# Mutations in a nanobody directed at an MqsA family antitoxin

The surface covered by this nanobody (VHH) belongs to a bacterial MqsA family antitoxin from a type II toxin-antitoxin system. It spans one face of a helix, neighbouring strands and several loops, and mixes aromatic and aliphatic side chains with acidic ones. All structures and binding outcomes here are computed predictions, not measurements.

Target sequence: MSKDDNCPLCKGHMIKGTTTFTVDYEKGVIVVRHVPALVCAQCGEAWIEDEQSAKLEAFVQEAKNHARQLEVIDMAA

Starting nanobody: EVQLVESGGGLVQPGGSLRLSCAASGFLIIFRAMSWVRQAPGKGLEWVSYIAIHGGKKNYADSVKGRFTISRDNSKNTLYLQMNSLRAEDTASYYCARNSASSFEFDVWGQGTLVTVSS

In silico complex, binder last:
């Protein structure tokens, strides 16, 4: 059962939802809200697919390139 | 080019300690669940430890619980396994692996680092 397999932490089922990341880098902090994820209905652990991980990495690189001290990104907006 | 490179293996006496490192390149480990997996000589793969994407949730196989600690340093993009109170049964090649979100299987593996626990 690969696509809806049990949560590795607690064996609960996974559902579509969102999670928030805070990334602390040398010159600042970036917060990315409403990141699409598979979320365990039992324990709340989140898993991000490769497509979303690539977008997050791009956001981090963009923040570093502009030396922002604080940035909050809402992926739902 | 996504890579995982393990280091820190070696020969250690029973009761000793080692810390394994896994340097990641081509992706950021903060956004991925990561695992350590080991293979004793002549045996199959055994999952050892898992660290969740939030970094605060960790899980361990019963055989290592209380002795091994998984951690990561996101600024160095590096995963660690601290192994204490080592036993002969911990002798194995240790691999770090990246979990796939769509299948929970491992989609990237390192080459492994050998840990030998012997007198």
């Amino acid at each position: 059962m690969s696509k809806d397999d049990n949560c590795p932490l607690c064996k609960g089922h996974m559902i579509k939802g969102t999670t928030t990341f805070t990334v602390d880098y040398e010159k600042g902090v970036i917060v990315v809200r409403h990141v699409p994820a598979l979320v365990c209905a039992q324990c709340g652990e989140a898993w991000i697919e490769d497509e979303q991980s690539a977008k997050l990495e791009a956001f981090v690189q963009e923040a570093k390139n502009h030396a922002r001290q604080l940035e909050v990104i809402d992926m739902a907006a | 080019e996504v890579q995982l490179v393990e280091s820190g293996g070696g020969l250690v006496q029973p009761g000793g300690s080692l810390r394994l490192s896994c340097a990641a390149s081509g992706f950021l480990i903060i956004f991925r669940a990561m695992s350590w997996v080991r293979q004793a000589p002549g045996k199959g793969l055994e999952w050892v430890s898992y660290i969740a994407i939030h970094g605060g949730k960790k899980n361990y196989a019963d055989s290592v619980k209380g002795r091994f600690t998984i951690s990561r340093d996101n600024s160095k993009n590096t995963l660690y396994l601290q192994m204490n109170s080592l036993r002969a049964e911990d002798t194995a090649s240790y691999y770090c692996a990246r979990n796939s979100a769509s299948s929970f299987e491992f989609d990237v593996w390192g080459q492994g680092t050998l840990v030998t626990v012997s007198s």

Numbering runs sequentially along each chain rather than by an antibody scheme, and residues belong to the binder unless marked as the target's. Each variant is compared with the parent sequence, meaning the best design up to that point.

## 1. Ile53Gln/His54Asn/Lys57Arg/Phe104Met

Carrying Ile53Gln/His54Asn/Lys57Arg/Phe104Met, the modelled complex appears about as stable as that of the parent sequence, which is retained. Gln53 and Asn54 hydrogen-bond to the target backbone at Ile48 and Thr20, respectively. However, Arg57 lacks the lysine's salt bridge to target Glu45, and Met104 gives up packing against target Met14 and Trp47. Gains and losses may cancel.

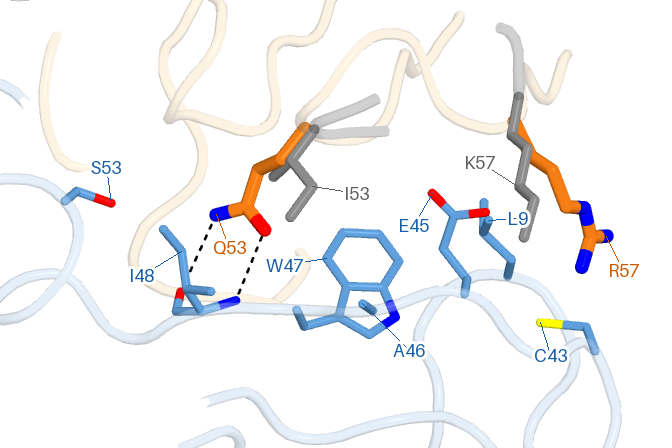
Ile53Gln and Lys57Arg, with old side chains in gray, new ones in orange, and target residues including Glu45 and Ile48 in blue. In every panel, a dashed line is a polar contact in that particular model; some don't hold up in repeat predictions, and the text doesn't count them.

## 2. Leu28Val

Should Leu28Val be made, recognition of the target is predicted to deteriorate. In CDR1, Leu28 rests against Glu57 and Val60 of the target helix, and its backbone hydrogen-bonds to that glutamate. The variant cannot be placed reliably; the shorter, β-branched valine may fail to reach this patch.

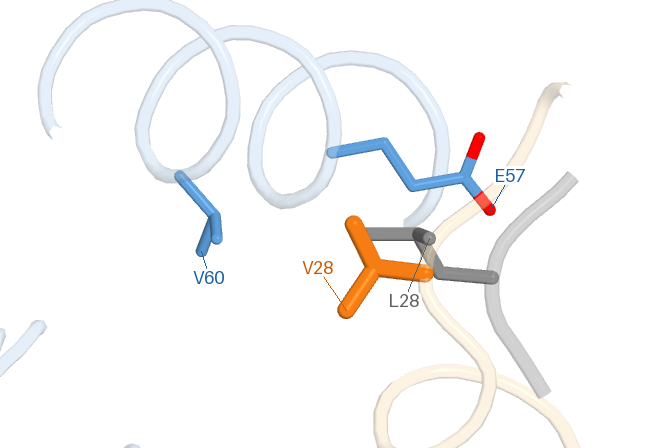
Leu28Val beside target Glu57 and Val60.

## 3. Ile53Asn

In terms of predicted binding, Ile53Asn makes the nanobody far inferior to the parent sequence. Ile53, in CDR2, lies against target Phe21, Ala46 and Ile48. No dependable binding mode emerges with asparagine, whose short, polar side chain probably suits this hydrophobic patch poorly.

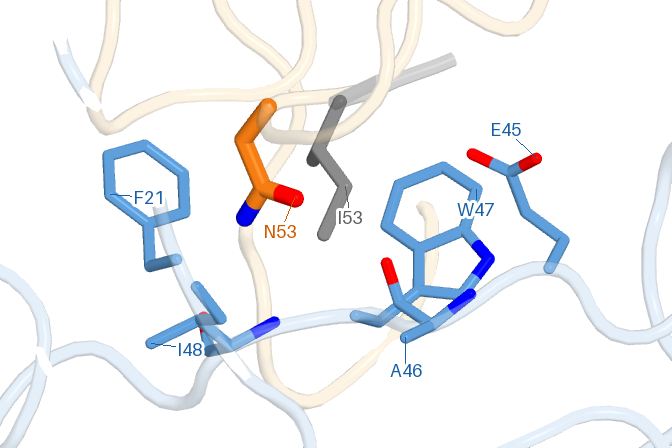
Ile53Asn with target Phe21, Ala46 and Ile48.

## 4. Ser102Tyr

With Ser102Tyr, the nanobody is expected to rank above the parent sequence as a binder. Ser102 in CDR3 has no persistent partner, whereas tyrosine reaches target Asp4, Pro8, Leu38 and Trp47. The ring apparently covers unused surface, outweighing the contact lost between Ala101 and target Glu49. The mutation is carried forward.

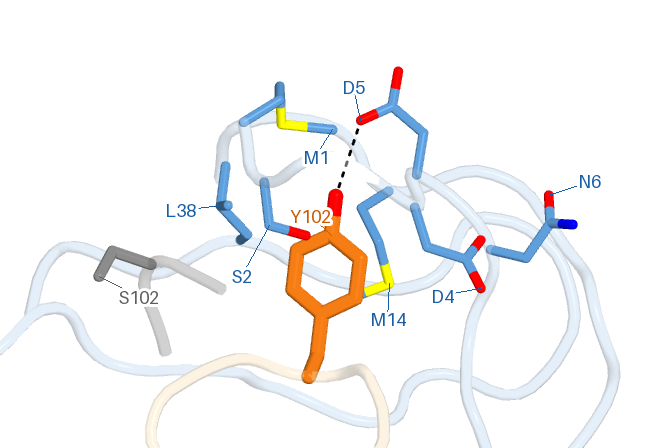
Ser102Tyr near target Asp4, Met14 and Leu38, with the old binder laid onto the new pose.

## 5. Phe31Ala

Carrying Phe31Ala, the modelled complex appears much less stable than that of the parent sequence. Phe31 in CDR1 sits between the target's strand residues Phe21 and Val23 and its helix residues Leu56, Glu57 and Val60. The variant has no trustworthy pose, plausibly because removing the ring leaves this space unfilled.

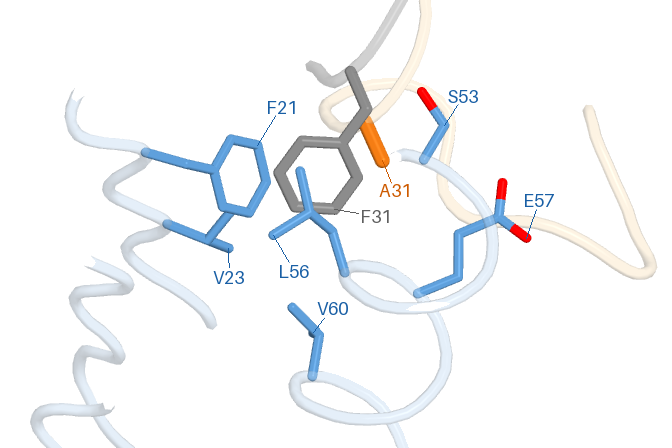
Phe31Ala among target Phe21, Val23, Leu56 and Val60.

## 6. His54Asn

Should His54Asn be made, computed recognition of the target deteriorates. Histidine touches target Thr19 and Phe21 and hydrogen-bonds to the threonine. Asparagine stays against target Phe21 but bonds to the backbone of target Thr20 instead, an exchange that seems unfavorable in this setting.

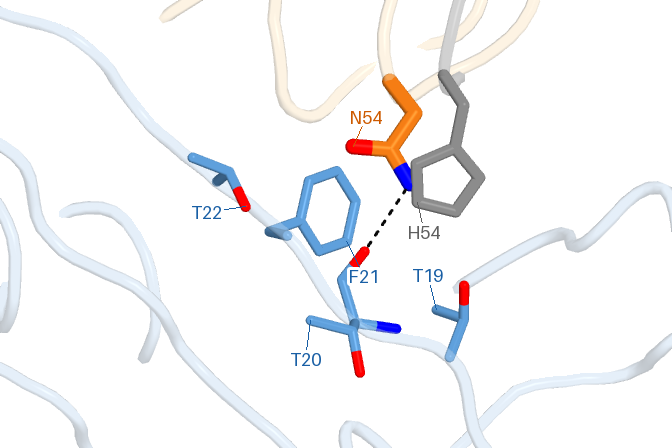
His54Asn alongside target Thr19, Thr20 and Phe21.

## 7. Ala33Lys/Ile53Gln/Lys57Arg/Phe104Met

For binding the target, Ala33Lys/Ile53Gln/Lys57Arg/Phe104Met is predicted to make the nanobody inferior to the parent sequence. Lys33 gains a salt bridge to target Glu45, and Arg32 another to target Glu57. Yet position 53 loses target Ala46 and Ile48, and His54 parts from target Thr19. The added ion pairs may not repay these losses.

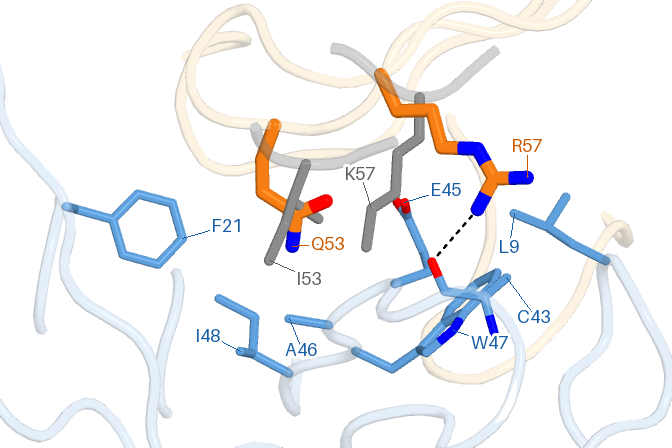
Ile53Gln and Lys57Arg with target Phe21, Cys43, Glu45 and Ile48.

## 8. Ile53Met/His54Asn/Ser100Lys/Ala101Gly

With Ile53Met/His54Asn/Ser100Lys/Ala101Gly, the nanobody ranks above the parent sequence in predicted binding. Met53 remains hydrophobic and settles against target Trp47 and Ile48. The Gly101 backbone hydrogen-bonds to target Asp50, which Lys100 only grazes, and Arg32 gains a salt bridge to target Glu57. Because Asn54 is unfavorable alone, the benefit probably depends on its companions. All four are carried forward.

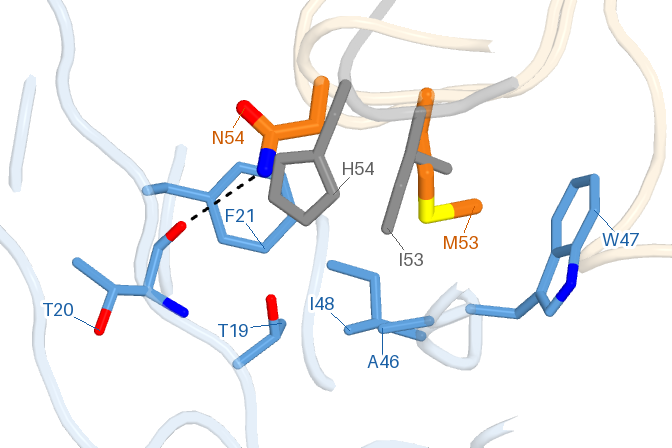
Ile53Met and His54Asn with target Thr20, Phe21, Trp47 and Ile48.

## 9. Phe31Arg/Asn54Phe/Gly56Thr/Lys57Glu

Carrying Phe31Arg/Asn54Phe/Gly56Thr/Lys57Glu, the computed complex appears far less stable than that of the parent sequence. Its geometry is uncertain, but two liabilities are plausible. Arg31 brings charge into a largely hydrophobic site, and Glu57 puts an acid where lysine lay against target Glu45.

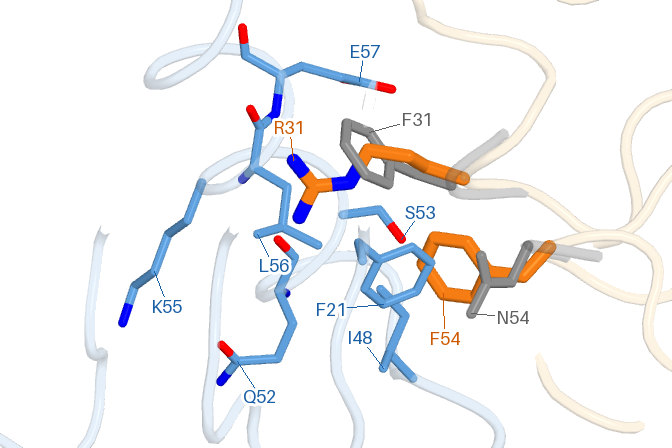
Phe31Arg and Asn54Phe near target Phe21, Ser53 and Leu56, with the variant laid onto the earlier design's pose.

## 10. Arg32Pro/Met53Pro/Asn59Gln/Gly101Trp

Should Arg32Pro/Met53Pro/Asn59Gln/Gly101Trp be introduced, recognition is expected to deteriorate sharply. No convincing pose is found. Proline cannot reproduce the salt bridges from Arg32 to target Asp50 and Glu57, and it may distort either loop. Tryptophan could also crowd the place where Gly101 approaches target Asp50.

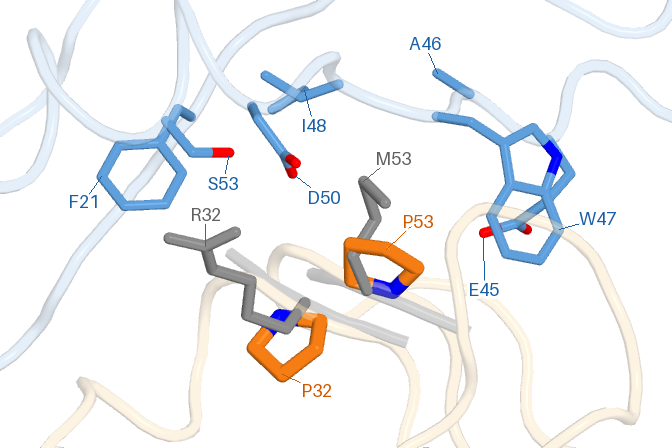
Met53Pro and Arg32Pro with target Trp47, Ile48 and Asp50.

## 11. Phe31Trp

In terms of modelled binding, Phe31Trp leaves the nanobody far inferior to the parent sequence. Although tryptophan is also aromatic, the variant finds no well-defined position on the target. The space that phenylalanine occupies among target Phe21, Val23, Leu56 and Val60 may not accommodate the larger indole.

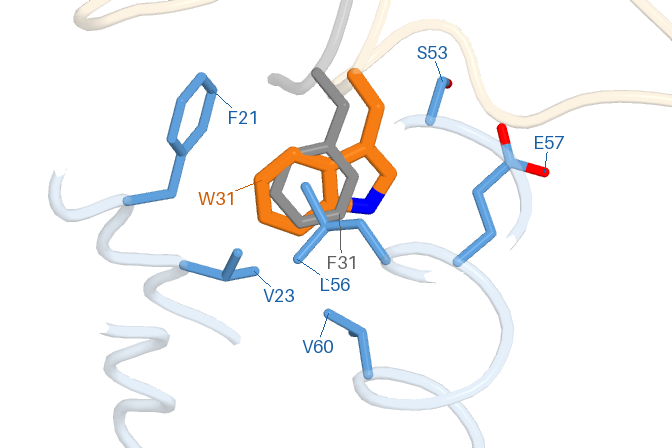
Phe31Trp among target Phe21, Val23, Leu56 and Val60.

## 12. Phe31Val/Ala52Leu/Gly56Ala/Lys100Tyr

With Phe31Val/Ala52Leu/Gly56Ala/Lys100Tyr, the nanobody is predicted to rank far below the parent sequence as a binder. Val31 falls short of target Val23 and Val60, Arg32 loses its salt bridge to target Glu57, and Met53 leaves target Trp47. New packing by Leu52 against target Glu45 and by Tyr100 against target Asp50 seemingly fails to compensate.

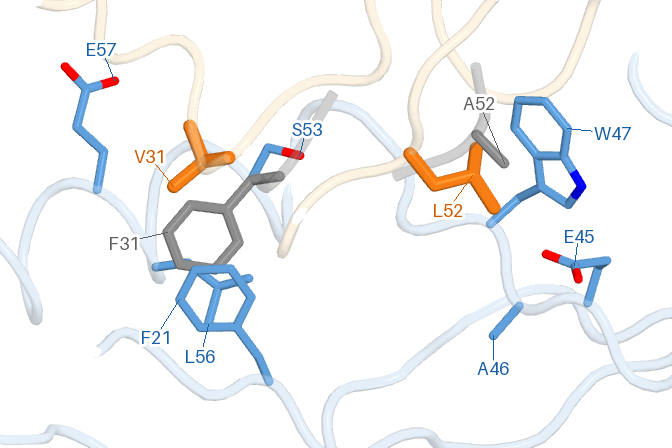
Phe31Val and Ala52Leu with target Phe21, Glu45, Trp47 and Leu56.

## 13. Phe31Ala/Ala33Tyr/Ser103Thr

Carrying Phe31Ala/Ala33Tyr/Ser103Thr, the modelled complex appears more stable than that of the parent sequence. Ala31 retains only target Leu56 and Glu57, but Tyr33 lies against target Trp47 and Ile48 and hydrogen-bonds to the latter's backbone. Tyr102 also forms a main-chain hydrogen bond with target Ile48, while Thr103 has no lasting contact.

Since Phe31Ala alone is very costly in an earlier parent sequence, the new ring or the intervening mutations may reduce reliance on Phe31. All three mutations are carried forward.

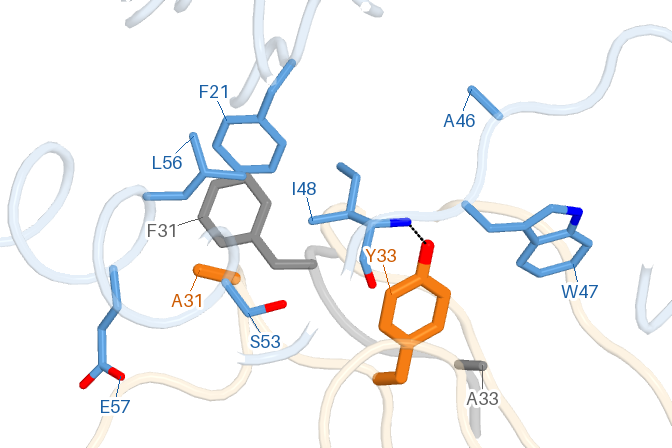
Phe31Ala and Ala33Tyr with target Trp47, Ile48, Leu56 and Glu57.

## 14. Leu28Tyr/Arg32Lys/Tyr50Arg/Asn54Leu

Should Leu28Tyr/Arg32Lys/Tyr50Arg/Asn54Leu be made, predicted recognition deteriorates severely. Leu28 and Arg32 both engage the target helix, Tyr50 touches target Trp47, and Asn54 hydrogen-bonds to the backbone of target Thr22, which a leucine side chain cannot do. Without a reliable structure for the variant, the loss cannot be assigned among these sites.

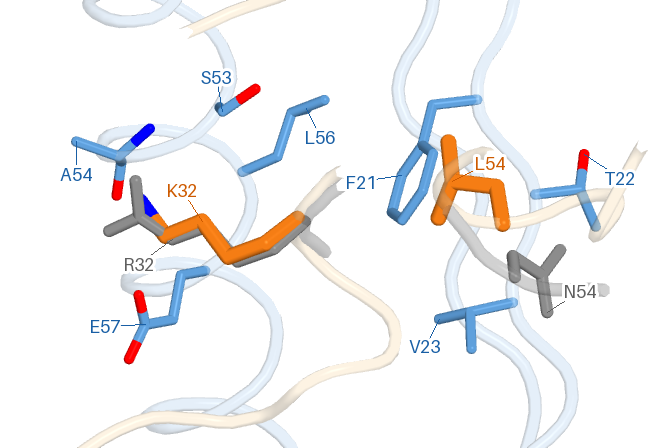
Asn54Leu and Arg32Lys near target Thr22, Ser53 and Glu57, with the variant laid onto the earlier design's pose.

## 15. Arg32Tyr/Met53Gln/Lys57Arg/Gly101Ser

In terms of computed binding, Arg32Tyr/Met53Gln/Lys57Arg/Gly101Ser makes the nanobody far inferior to the parent sequence. Tyr32 hydrogen-bonds to target Glu57 but forfeits the salt bridges to that residue and target Asp50. Gln53 and Ser101 preserve their predecessors' contacts, while Tyr102 loses its backbone bond to target Ile48. Removing positive charge beside the acidic helix is a likely contributor.

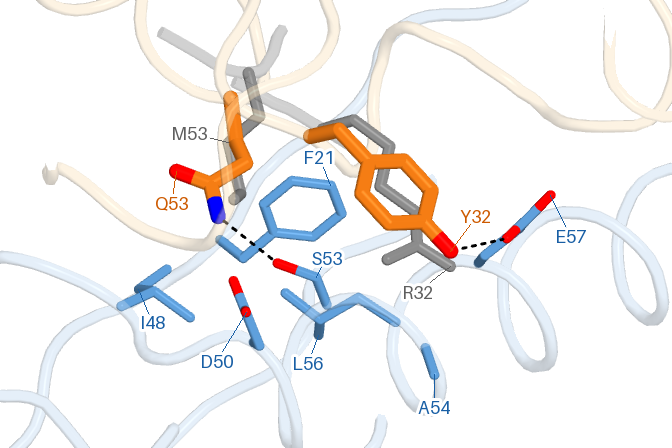
Arg32Tyr and Met53Gln with target Ile48, Asp50, Ser53 and Glu57.

## 16. Tyr50Ser/Lys57Arg/Phe106Tyr

With Tyr50Ser/Lys57Arg/Phe106Tyr, the nanobody is expected to rank far below the parent sequence as a binder. Ser50 does not reach target Trp47, Arg57 lacks the lysine's salt bridge to target Glu45, and position 106 remains out of steady contact. Ala31 also shifts from target Leu56 and Glu57 toward target Phe21 and Ser53. The lost aromatic packing and ion pair may matter jointly.

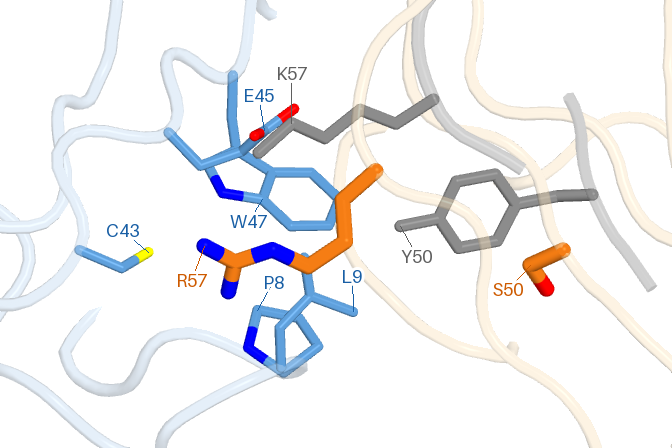
Lys57Arg and Tyr50Ser with target Leu9, Cys43, Glu45 and Trp47.

## 17. Tyr50Ser/Gly55Lys/Lys57Arg/Lys58Thr

Carrying Tyr50Ser/Gly55Lys/Lys57Arg/Lys58Thr, the predicted complex appears more stable than that of the parent sequence. Ser50 again leaves target Trp47, but here Arg57 keeps the salt bridge to target Glu45, and Ile30 and Ala31 meet target Phe21. Lys55 has no steady partner and Thr58 merely brushes target Leu9, so their own contacts do not explain the gain. All four mutations are carried forward.

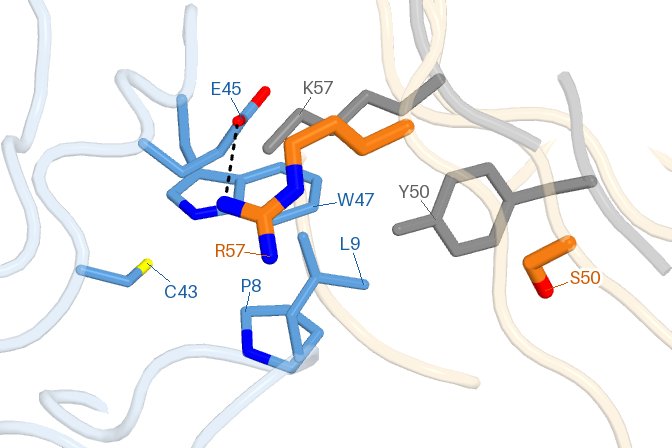
Lys57Arg and Tyr50Ser with target Leu9, Cys43, Glu45 and Trp47.

## 18. Ala52Val/Asn54Ser/Asn59Met/Gly101Lys

Should Ala52Val/Asn54Ser/Asn59Met/Gly101Lys be introduced, recognition is predicted to deteriorate greatly. Ser54 lacks the asparagine's hydrogen bonds to the target backbone at Thr20 and Thr22, and Lys101 loses the glycine's backbone bond to target Asp50. Val52 and Met59 maintain packing, which points toward the missing hydrogen bonds as a cause.

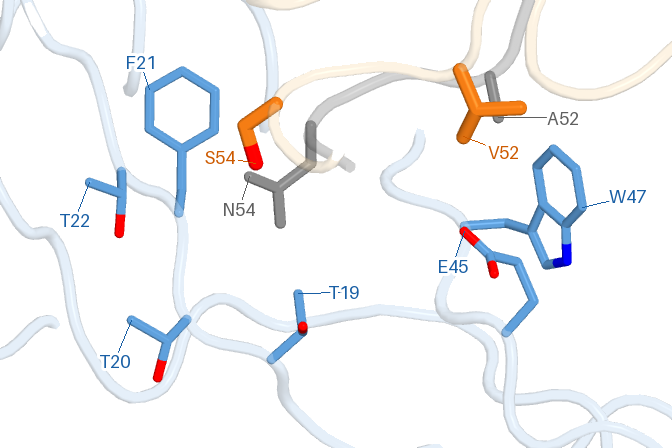
Asn54Ser and Ala52Val with target Thr20, Thr22, Glu45 and Trp47.

## 19. Phe106Tyr

In terms of predicted binding, Phe106Tyr puts the nanobody on par with the parent sequence, which is retained. Neither ring makes sustained contact with the target. This sequence differs from the much poorer variant 16 only by Gly55Lys/Lys58Thr, so that pair helps here, perhaps indirectly through the shape or charge distribution of CDR2.

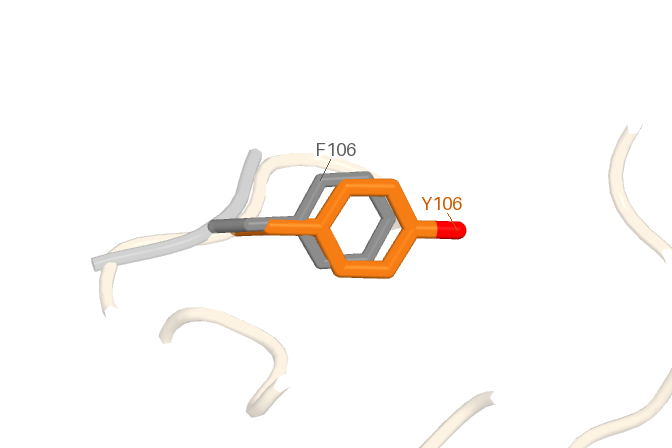
Phe106Tyr, with no target residue close enough to be drawn.

## The resulting design and the target's preferences

Variant 17 is the best design overall and combines the mutations of variants 4, 8, 13 and 17. Its interface is modelled with confidence, and its predicted binding is far better than that of the starting nanobody.

Final sequence: EVQLVESGGGLVQPGGSLRLSCAASGFLIIARYMSWVRQAPGKGLEWVSSIAMNKGRTNYADSVKGRFTISRDNSKNTLYLQMNSLRAEDTASYYCARNKGYTFEFDVWGQGTLVTVSS

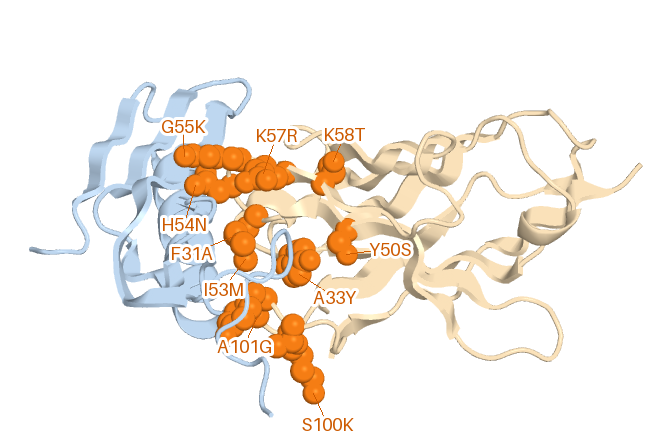
The whole final complex, with the target in pale blue, the binder in pale orange and side chains that differ from the start as orange spheres.

The predictions favor hydrophobic cover around target Trp47, supplied by Tyr33, Ala52, Met53 and Tyr102, although only Tyr102 is shown to help as a single mutation. Along the target helix, they favor leucine at 28 against target Val60 and arginine at 32 pairing with target Asp50 and Glu57. The best design also has a basic residue at 57 facing target Glu45, and a glycine at 101 whose backbone bonds to target Asp50.

Other preferences depend on context. Asn54 bonds to the target's strand backbone but is unfavorable when introduced alone. Position 31 prefers phenylalanine to alanine or tryptophan in single mutations, yet accepts alanine in designs that include Tyr33.

The predictions argue against valine at 28, asparagine at 53 and extra bulk at 31. Less directly, because the evidence comes from combined mutations, they also disfavor replacing Arg32, placing an acid at 57, putting large side chains at 101 or introducing proline at 32 and 53.